# Side-chain substitutions in a nanobody against an XRE family regulator

The target was an XRE family transcriptional regulator from Enterobacteriaceae.

Target sequence: MNQARLVQARERLTDEGWLTTHEIAMLGGYSTKNVSAQPTRWKAAGKIFSVIKHGVGNVYPRYGLDENYRPLPVMKAILDTFAEHKTAWGLAEWFATSNGLLAGKTPAEMVSTYPANVLQAAEYEVRRLQDGAE

Starting nanobody (VHH), numbered sequentially along the chain: EVQLVESGGGLVQAGGSLGLSCSASGLTSSIKASGWYRQAPGKQREFVARIKKDGKIAYADTVKGRFTISRDNAKNTVYLQMNSLKPEDTAVYYCSSLKSYATQYWGQGTLVTVSS

This is the structural model for those sequences.
Amino acid sequence: MNQARLVQARERLTDEGWLTTHEIAMLGGYSTKNVSAQPTRWKAAGKIFSVIKHGVGNVYPRYGLDENYRPLPVMKAILDTFAEHKTAWGLAEWFATSNGLLAGKTPAEMVSTYPANVLQAAEYEVRRLQDGAE
Amino acid sequence: EVQLVESGGGLVQAGGSLGLSCSASGLTSSIKASGWYRQAPGKQREFVARIKKDGKIAYADTVKGRFTISRDNAKNTVYLQMNSLKPEDTAVYYCSSLKSYATQYWGQGTLVTVSS
Repeated sequence: MNQARLVQARERLTDEGWLTTHEIAMLGGYSTKNVSAQPTRWKAAGKIFSVIKHGVGNVYPRYGLDENYRPLPVMKAILDTFAEHKTAWGLAEWFATSNGLLAGKTPAEMVSTYPANVLQAAEYEVRRLQDGAE
Repeated sequence: EVQLVESGGGLVQAGGSLGLSCSASGLTSSIKASGWYRQAPGKQREFVARIKKDGKIAYADTVKGRFTISRDNAKNTVYLQMNSLKPEDTAVYYCSSLKSYATQYWGQGTLVTVSS
């Protein structure tokens, strides 16, 4: 994949449903005094992930946040499972890709309703990556 | 296919009242939450009010006591009654329906202008 196609793919992955720290605070109704610290702290604690969107900076996936714009509990377990096996963009791609263990649905669309199944899909993916490292 | 359409926006004097409505079409399954958000010129979209499937309601501190969110499930309509309006309430008001954490629908917005 050349550079131009990579940039286009990443733009498509993040064209909707990805939020800056400020947007999360405003949409969640948090106090603005500590706005930029909260998602950064959640990320440092492994509770959510972000990607660097060109021209914007850190953006966080809406599907990783609940109705109050706080991290889903299962996200930490999923991110711990992936650990160092995927980059941030690798995670974004995995969540956006049709998954056979999820009946062809994506992890993004399933994580809120079937968190345990998405965690199992993450565990399977890590096993595939470890076995394929031979 | 889900479509959300806001109505009821307009120009109103400070201290006045205005009622917004949001009609949903294509929304056939249960949703997790419905809400109202607003965006003033040059600012980010911000939370105003939310009503969850279980009926629990939350308001932004800046509107608490002045605004009331309600829902009519038979009409697939969400309302925002705005009283004691201030110029600071001037914004485009958007409704939203959260079907899942990956699927959040937005309306096109309705402009509310509060003159002093």

All structures and binding outcomes described here were computed predictions, with no support from experiment.

## 1. Q104I

In predicted binding, the Q104I variant was greatly improved over the starting design. Gln104, in the binder's CDR3, had hydrogen-bonded to target Arg62 and Tyr69, whereas isoleucine packed against Tyr69. The pose also shifted: binder Lys32 gained a hydrogen bond to target Ser112, and binder Ala33 and Tyr37 met target Glu67 and Met26, respectively. Binder framework residues 45 to 47 gave up contacts with target Met26 and Leu27.

A nonpolar side chain may have suited the tyrosine ring better than an amide, although this could not be separated from the change in pose. The variant became the running best.

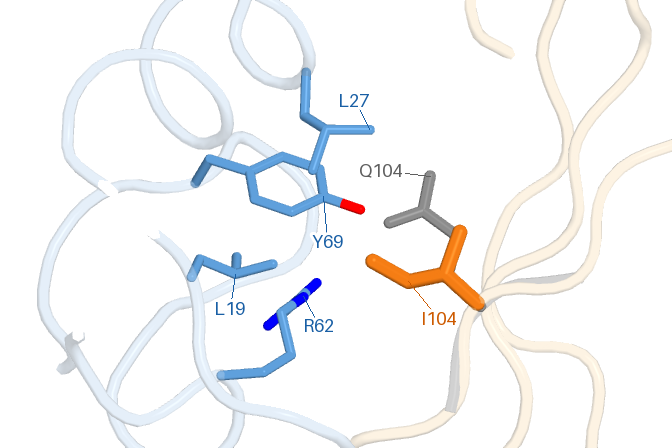
Q104I beside target Leu19, Leu27, Arg62 and Tyr69, with the earlier binder superimposed on the new pose, the old side chain in gray, the new one in orange and target residues in blue. Only one of the repeated predictions is pictured each time, with dashes for its possible hydrogen bonds; some don't hold up in repeat predictions, and the text doesn't count them.

## 2. K32T/Y101R

Modelling K32T/Y101R suggested much poorer binding than for the running best. Binder Lys32, in CDR1, had hydrogen-bonded to target Ser112, while Tyr101, in CDR3, had rested against target Ala108 and Glu109 since the pose shifted. The variant could not be placed reliably on the target. Lost reach at position 32 and the lost ring at position 101 were both plausible causes, and neither substitution was kept.

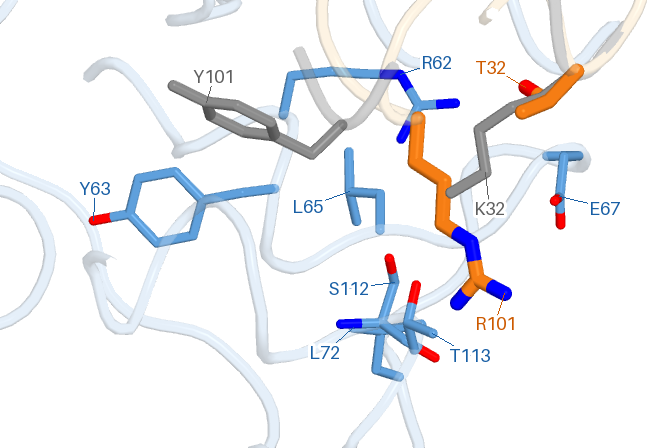
K32T/Y101R overlaid on the earlier pose, with target residues including Arg62, Tyr63, Glu67 and Ser112.

## 3. A102H

With A102H, the predicted complex seemed more loosely bound. Ala102, in CDR3, had only grazed target Gly17 and Arg62. The larger histidine packed against target Tyr63 and Ala108 and hydrogen-bonded to the backbone of the latter, while binder Lys32 lost its bond to target Ser112. These contacts did not clearly explain the decline, but they showed that added contact need not improve a design. The running best was retained.

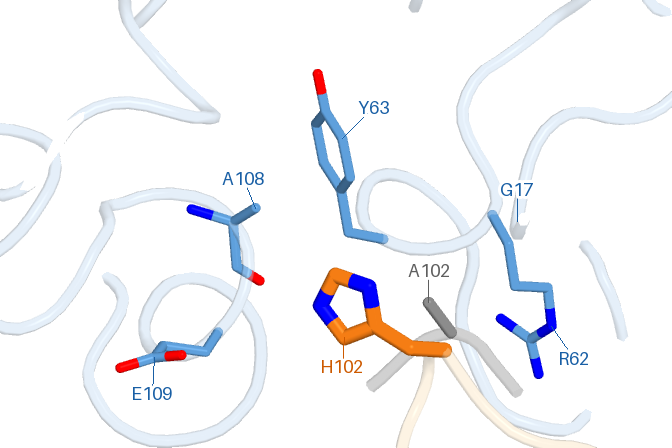
A102H with target Gly17, Arg62, Tyr63, Ala108 and Glu109.

## 4. A33R

When it came to A33R, predicted binding became far worse. Ala33, in CDR1, had packed against target Glu67, and with arginine there the binder had no dependable pose. A positive charge beside a glutamate might appear attractive, but a site in contact with a single methyl group may have had no room for so long a side chain. Alanine was kept.

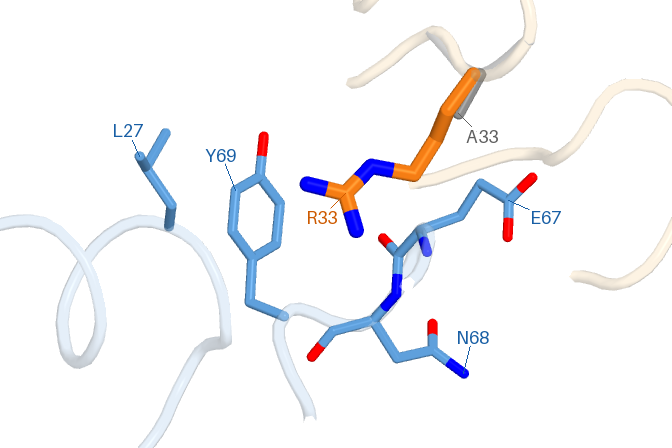
A33R overlaid on the earlier pose, near target Leu27, Glu67, Asn68 and Tyr69.

## 5. L98Y

For L98Y, the predicted outcome was a large loss of affinity. Leu98, in CDR3, had packed against target Arg62 and Glu67, and tyrosine touched the same residues, so the contacts alone did not account for the loss. The rigid, larger ring possibly fitted less well against these charged side chains than leucine did. The substitution was discarded.

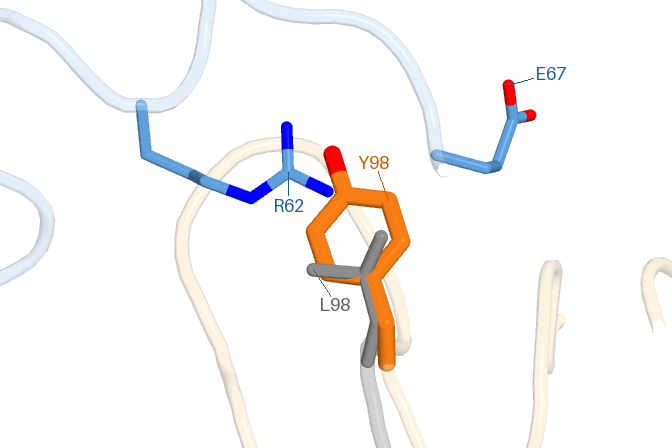
L98Y with target Arg62 and Glu67.

## 6. R50Q/L98I

Under R50Q/L98I, the computed affinity moved sharply downward. Arg50, in CDR2, had hydrogen-bonded to target Asn68 and to the backbone of target Leu27 and Glu67, and had packed against target Tyr69. Binder Leu98 had lain against target Arg62 and Glu67. No reliable pose emerged for the variant.

Glutamine is shorter than arginine and offers fewer hydrogen-bond donors, so it may have been unable to sustain that network. Isoleucine, which branches closer to the backbone than leucine, could also have disturbed the packing. The running best stood.

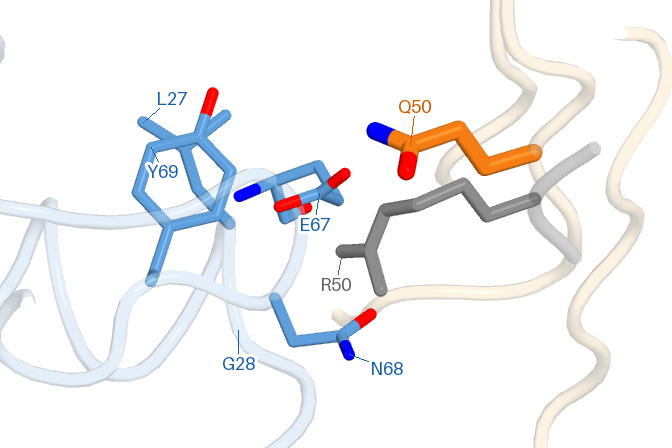
R50Q with target Leu27, Gly28, Glu67, Asn68 and Tyr69.

## 7. K32I/A102H

In modelled binding, the K32I/A102H variant was severely impaired. Binder Ile32 packed against target Glu67 in place of the lysine's hydrogen bond to target Ser112, and binder His102 repeated its contacts from trial 3. Binder Tyr101 left target Ala108 and Glu109 for Asp66 and Glu67, hydrogen-bonding to the last.

Because A102H alone had cost less on the same background, isoleucine at position 32 probably added to the damage, perhaps through the rearrangement of CDR3. The pair was not carried forward.

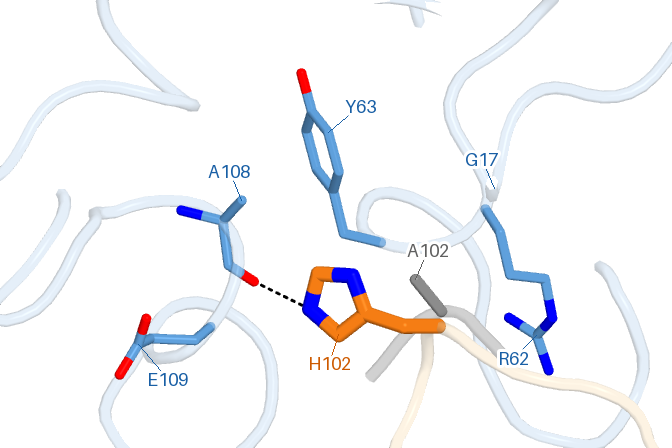
The A102H substitution of this pair, with target Gly17, Arg62, Tyr63, Ala108 and Glu109.

## 8. R50L/Y101W

The prediction for R50L/Y101W suggested much weaker binding to the target. The variant's placement was too uncertain to assign contacts. Leucine at binder position 50 could not supply the arginine's hydrogen bonds to target Leu27, Glu67 and Asn68, and tryptophan may have been too bulky where binder Tyr101 had met target Ala108 and Glu109. Either could have been responsible, and both were dropped.

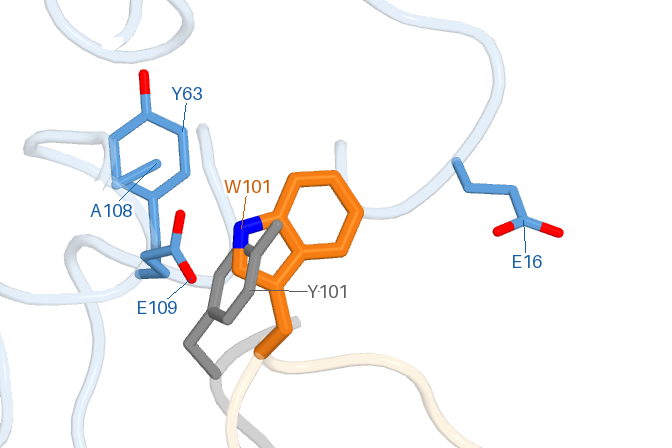
Y101W overlaid on the earlier pose, near target Glu16, Tyr63, Ala108 and Glu109.

## 9. S34T

With S34T, the modelled complex seemed about as tightly bound as the running best. Neither serine nor threonine at this CDR1 position made persistent contact with the target, consistent with an added methyl group mattering little. The hydrogen bond from binder Lys32 to target Ser112 disappeared without evident cost, which suggested that it contributed little. The running best still carried Q104I alone.

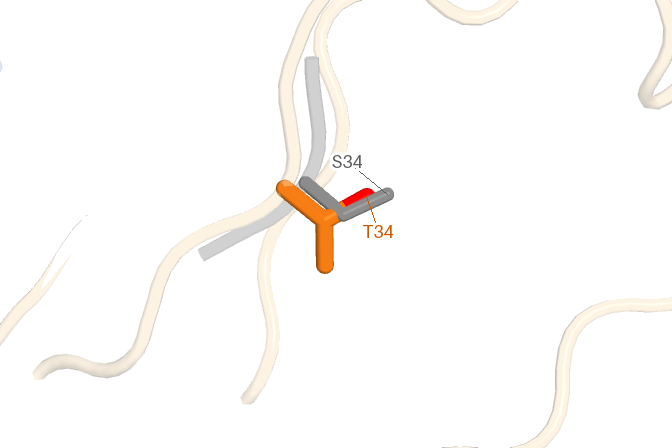
S34T, with no target residue near enough to be drawn.

## 10. Y101G

In the case of Y101G, predicted binding became far worse. Glycine removed the side chain that had packed against target Ala108 and Glu109, and the binder no longer adopted a well-defined pose. This single substitution showed that position 101 mattered in its own right. Lost aromatic packing was a likely cause, possibly compounded by a more flexible CDR3. Tyrosine was retained.

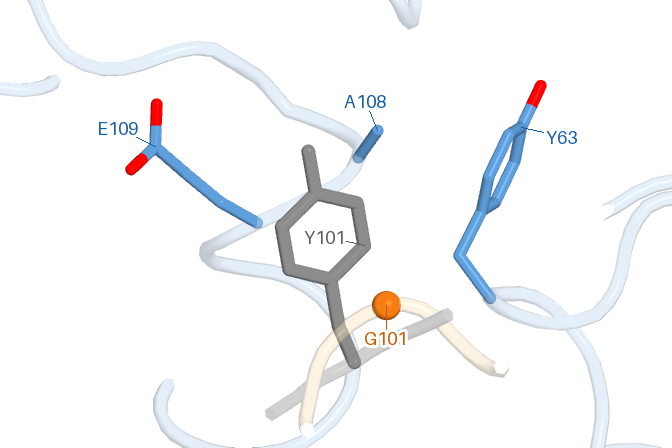
Y101G overlaid on the earlier pose, beside target Tyr63, Ala108 and Glu109.

## 11. K32R

For K32R, the predicted outcome was a gain of affinity. Whereas lysine had hydrogen-bonded to target Ser112, arginine packed against target Glu67 and formed a salt bridge with it. Binder Ala102 also settled against target Arg62.

The substitution preserved the positive charge but spread it over a planar guanidinium group, which pairs well with a carboxylate. That pairing apparently outweighed any repulsion from the nearby target Arg62. The K32R/Q104I design became the running best.

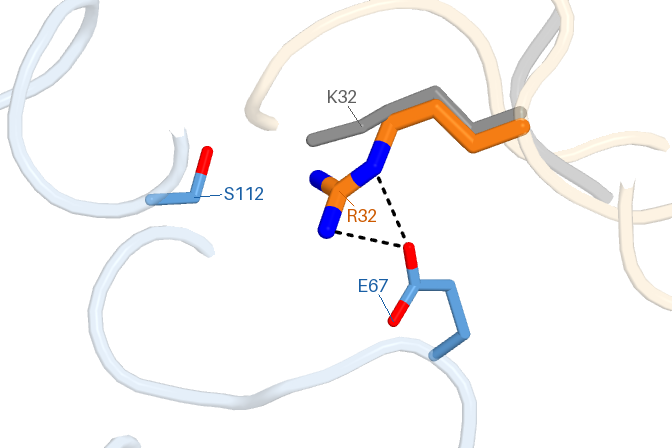
K32R with target Glu67 and Ser112.

## 12. R32I/K52N

Under R32I/K52N, the expected affinity fell steeply. Binder Arg32 and Lys52, the latter in CDR2, had both lain against target Glu67, and the variant yielded no trustworthy pose. Removing both positive charges, including the salt-bridging one, plausibly left that glutamate poorly complemented, although the share of each substitution was unresolved. The running best was unchanged.

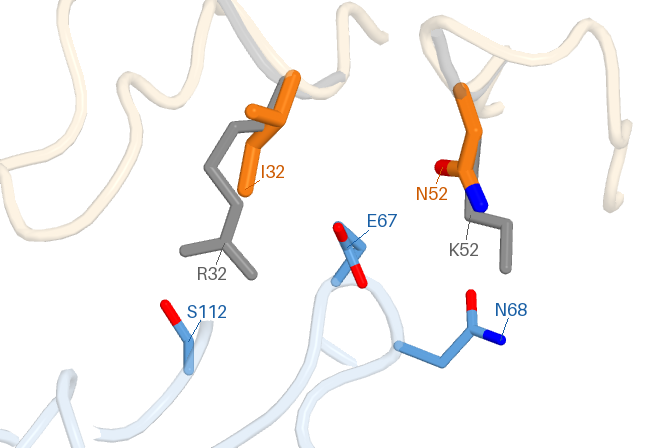
R32I/K52N overlaid on the earlier pose, with target Glu67, Asn68 and Ser112.

## 13. A102H

In predicted binding, the A102H variant of the new running best was essentially unchanged. Histidine kept the alanine's contact with target Arg62 and extended to target Glu16 and Gly17. In trial 3, with lysine at binder position 32, it had instead met target Tyr63 and Ala108 and had been unfavorable. Its effect therefore appeared to depend on the surrounding design. With no clear benefit, it was not adopted.

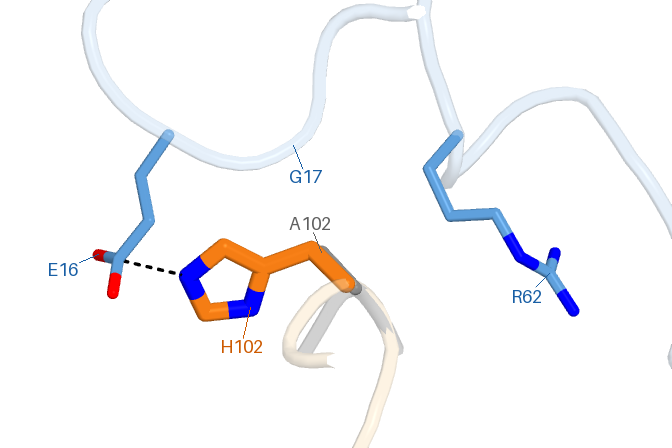
A102H with target Glu16, Gly17 and Arg62.

## 14. R32I/A102L

Modelling R32I/A102L pointed to much poorer binding. Binder Ile32 still touched target Glu67 but could not form the salt bridge, and binder Leu102 packed against target Tyr63 and Glu109 instead of Arg62. Binder Arg50 lost its contact with target Tyr69, while binder Tyr101 moved from target Ala108 and Glu109 to Asp66 and Glu67.

The tyrosine had moved likewise in trial 7, suggesting that isoleucine at position 32 together with a larger residue at 102 promoted a less favorable arrangement. Neither substitution was kept.

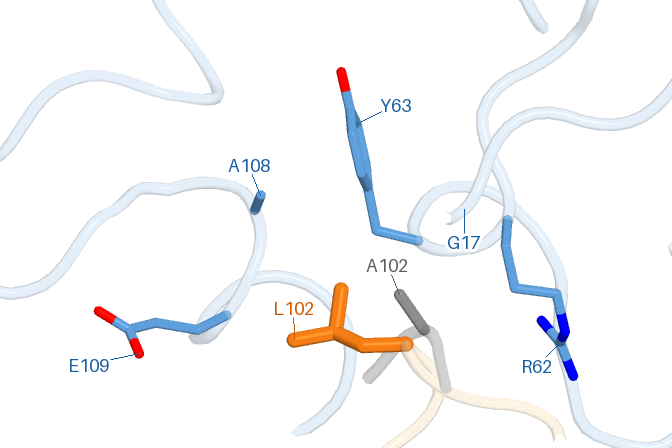
A102L with target Gly17, Arg62, Tyr63, Ala108 and Glu109.

## 15. R50G/L98R

With R50G/L98R, the predicted complex seemed far more loosely bound. No pose could be assigned with confidence. Glycine eliminated the side chain through which binder Arg50 had linked target Leu27 to the loop containing target Glu67, Asn68 and Tyr69. Arginine at binder position 98 introduced a positive charge where leucine had touched target Arg62 as well as Glu67. Either change might have sufficed, and the running best stood.

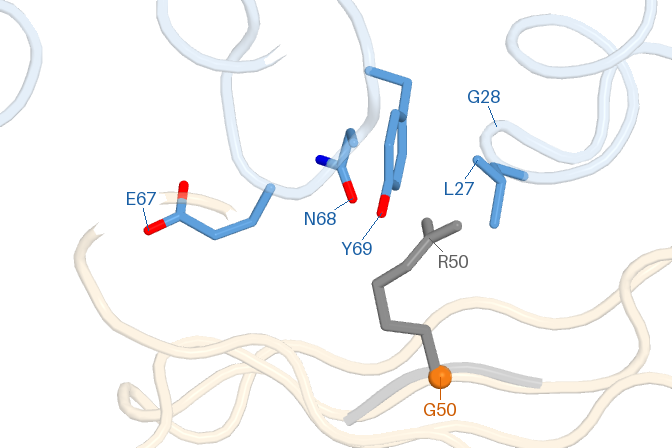
R50G overlaid on the earlier pose, near target Leu27, Gly28, Glu67, Asn68 and Tyr69.

## 16. A58N/T103K

Under A58N/T103K, the predicted affinity moved upward. Neither Ala58 in CDR2 nor Thr103 in CDR3 had made persistent contact with the target. The new asparagine lightly brushed target Asn68, and the lysine just reached target Glu16. Polar and charge complementarity at the rim may have helped, but such marginal contacts gave no firm explanation, and neither substitution could be credited alone. Both were carried forward.

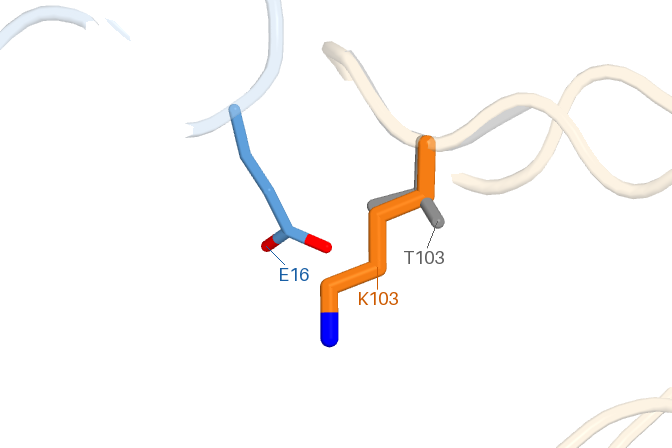
T103K with target Glu16.

## The final design and the preferences of the target

The best design overall was K32R/A58N/T103K/Q104I, which had a confidently modelled interface and was predicted to bind far better than the starting nanobody.

Final sequence: EVQLVESGGGLVQAGGSLGLSCSASGLTSSIRASGWYRQAPGKQREFVARIKKDGKINYADTVKGRFTISRDNAKNTVYLQMNSLKPEDTAVYYCSSLKSYAKIYWGQGTLVTVSS

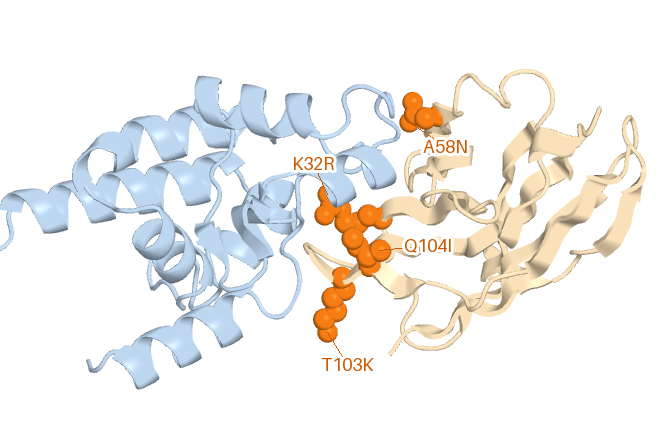
The final complex, with the target in pale blue, the binder in pale orange and the side chains that differ from the start as orange spheres.

The predictions favored a binder organized around the target loop containing Glu67, Asn68 and Tyr69. Target Glu67 was best served by a salt-bridging arginine at binder position 32, with the small Ala33, the aliphatic Leu98 and the basic Lys52 of the binder packed around it. Binder Arg50 supplied hydrogen bonds to this loop and to the backbone of target Leu27. Every variant lacking it fared much worse, although neither it nor Lys52 was replaced alone.

Beyond that center, the predictions favored nonpolar isoleucine at binder position 104 against target Tyr69, and tyrosine at 101 against target Ala108 and Glu109. Alanine sufficed at binder position 102, and asparagine at 58 with lysine at 103 helped as a pair. Binder framework residues Tyr37, Gln44, Arg45, Phe47 and Trp106 covered the target patch formed by His22, Met26, Leu27 and Gly29, but were not varied.

The changes to avoid, on these predictions, were bulkier side chains at binder positions 33 and 98, loss of the tyrosine at 101, and combinations that removed arginine from position 50 or the positive charge from position 32.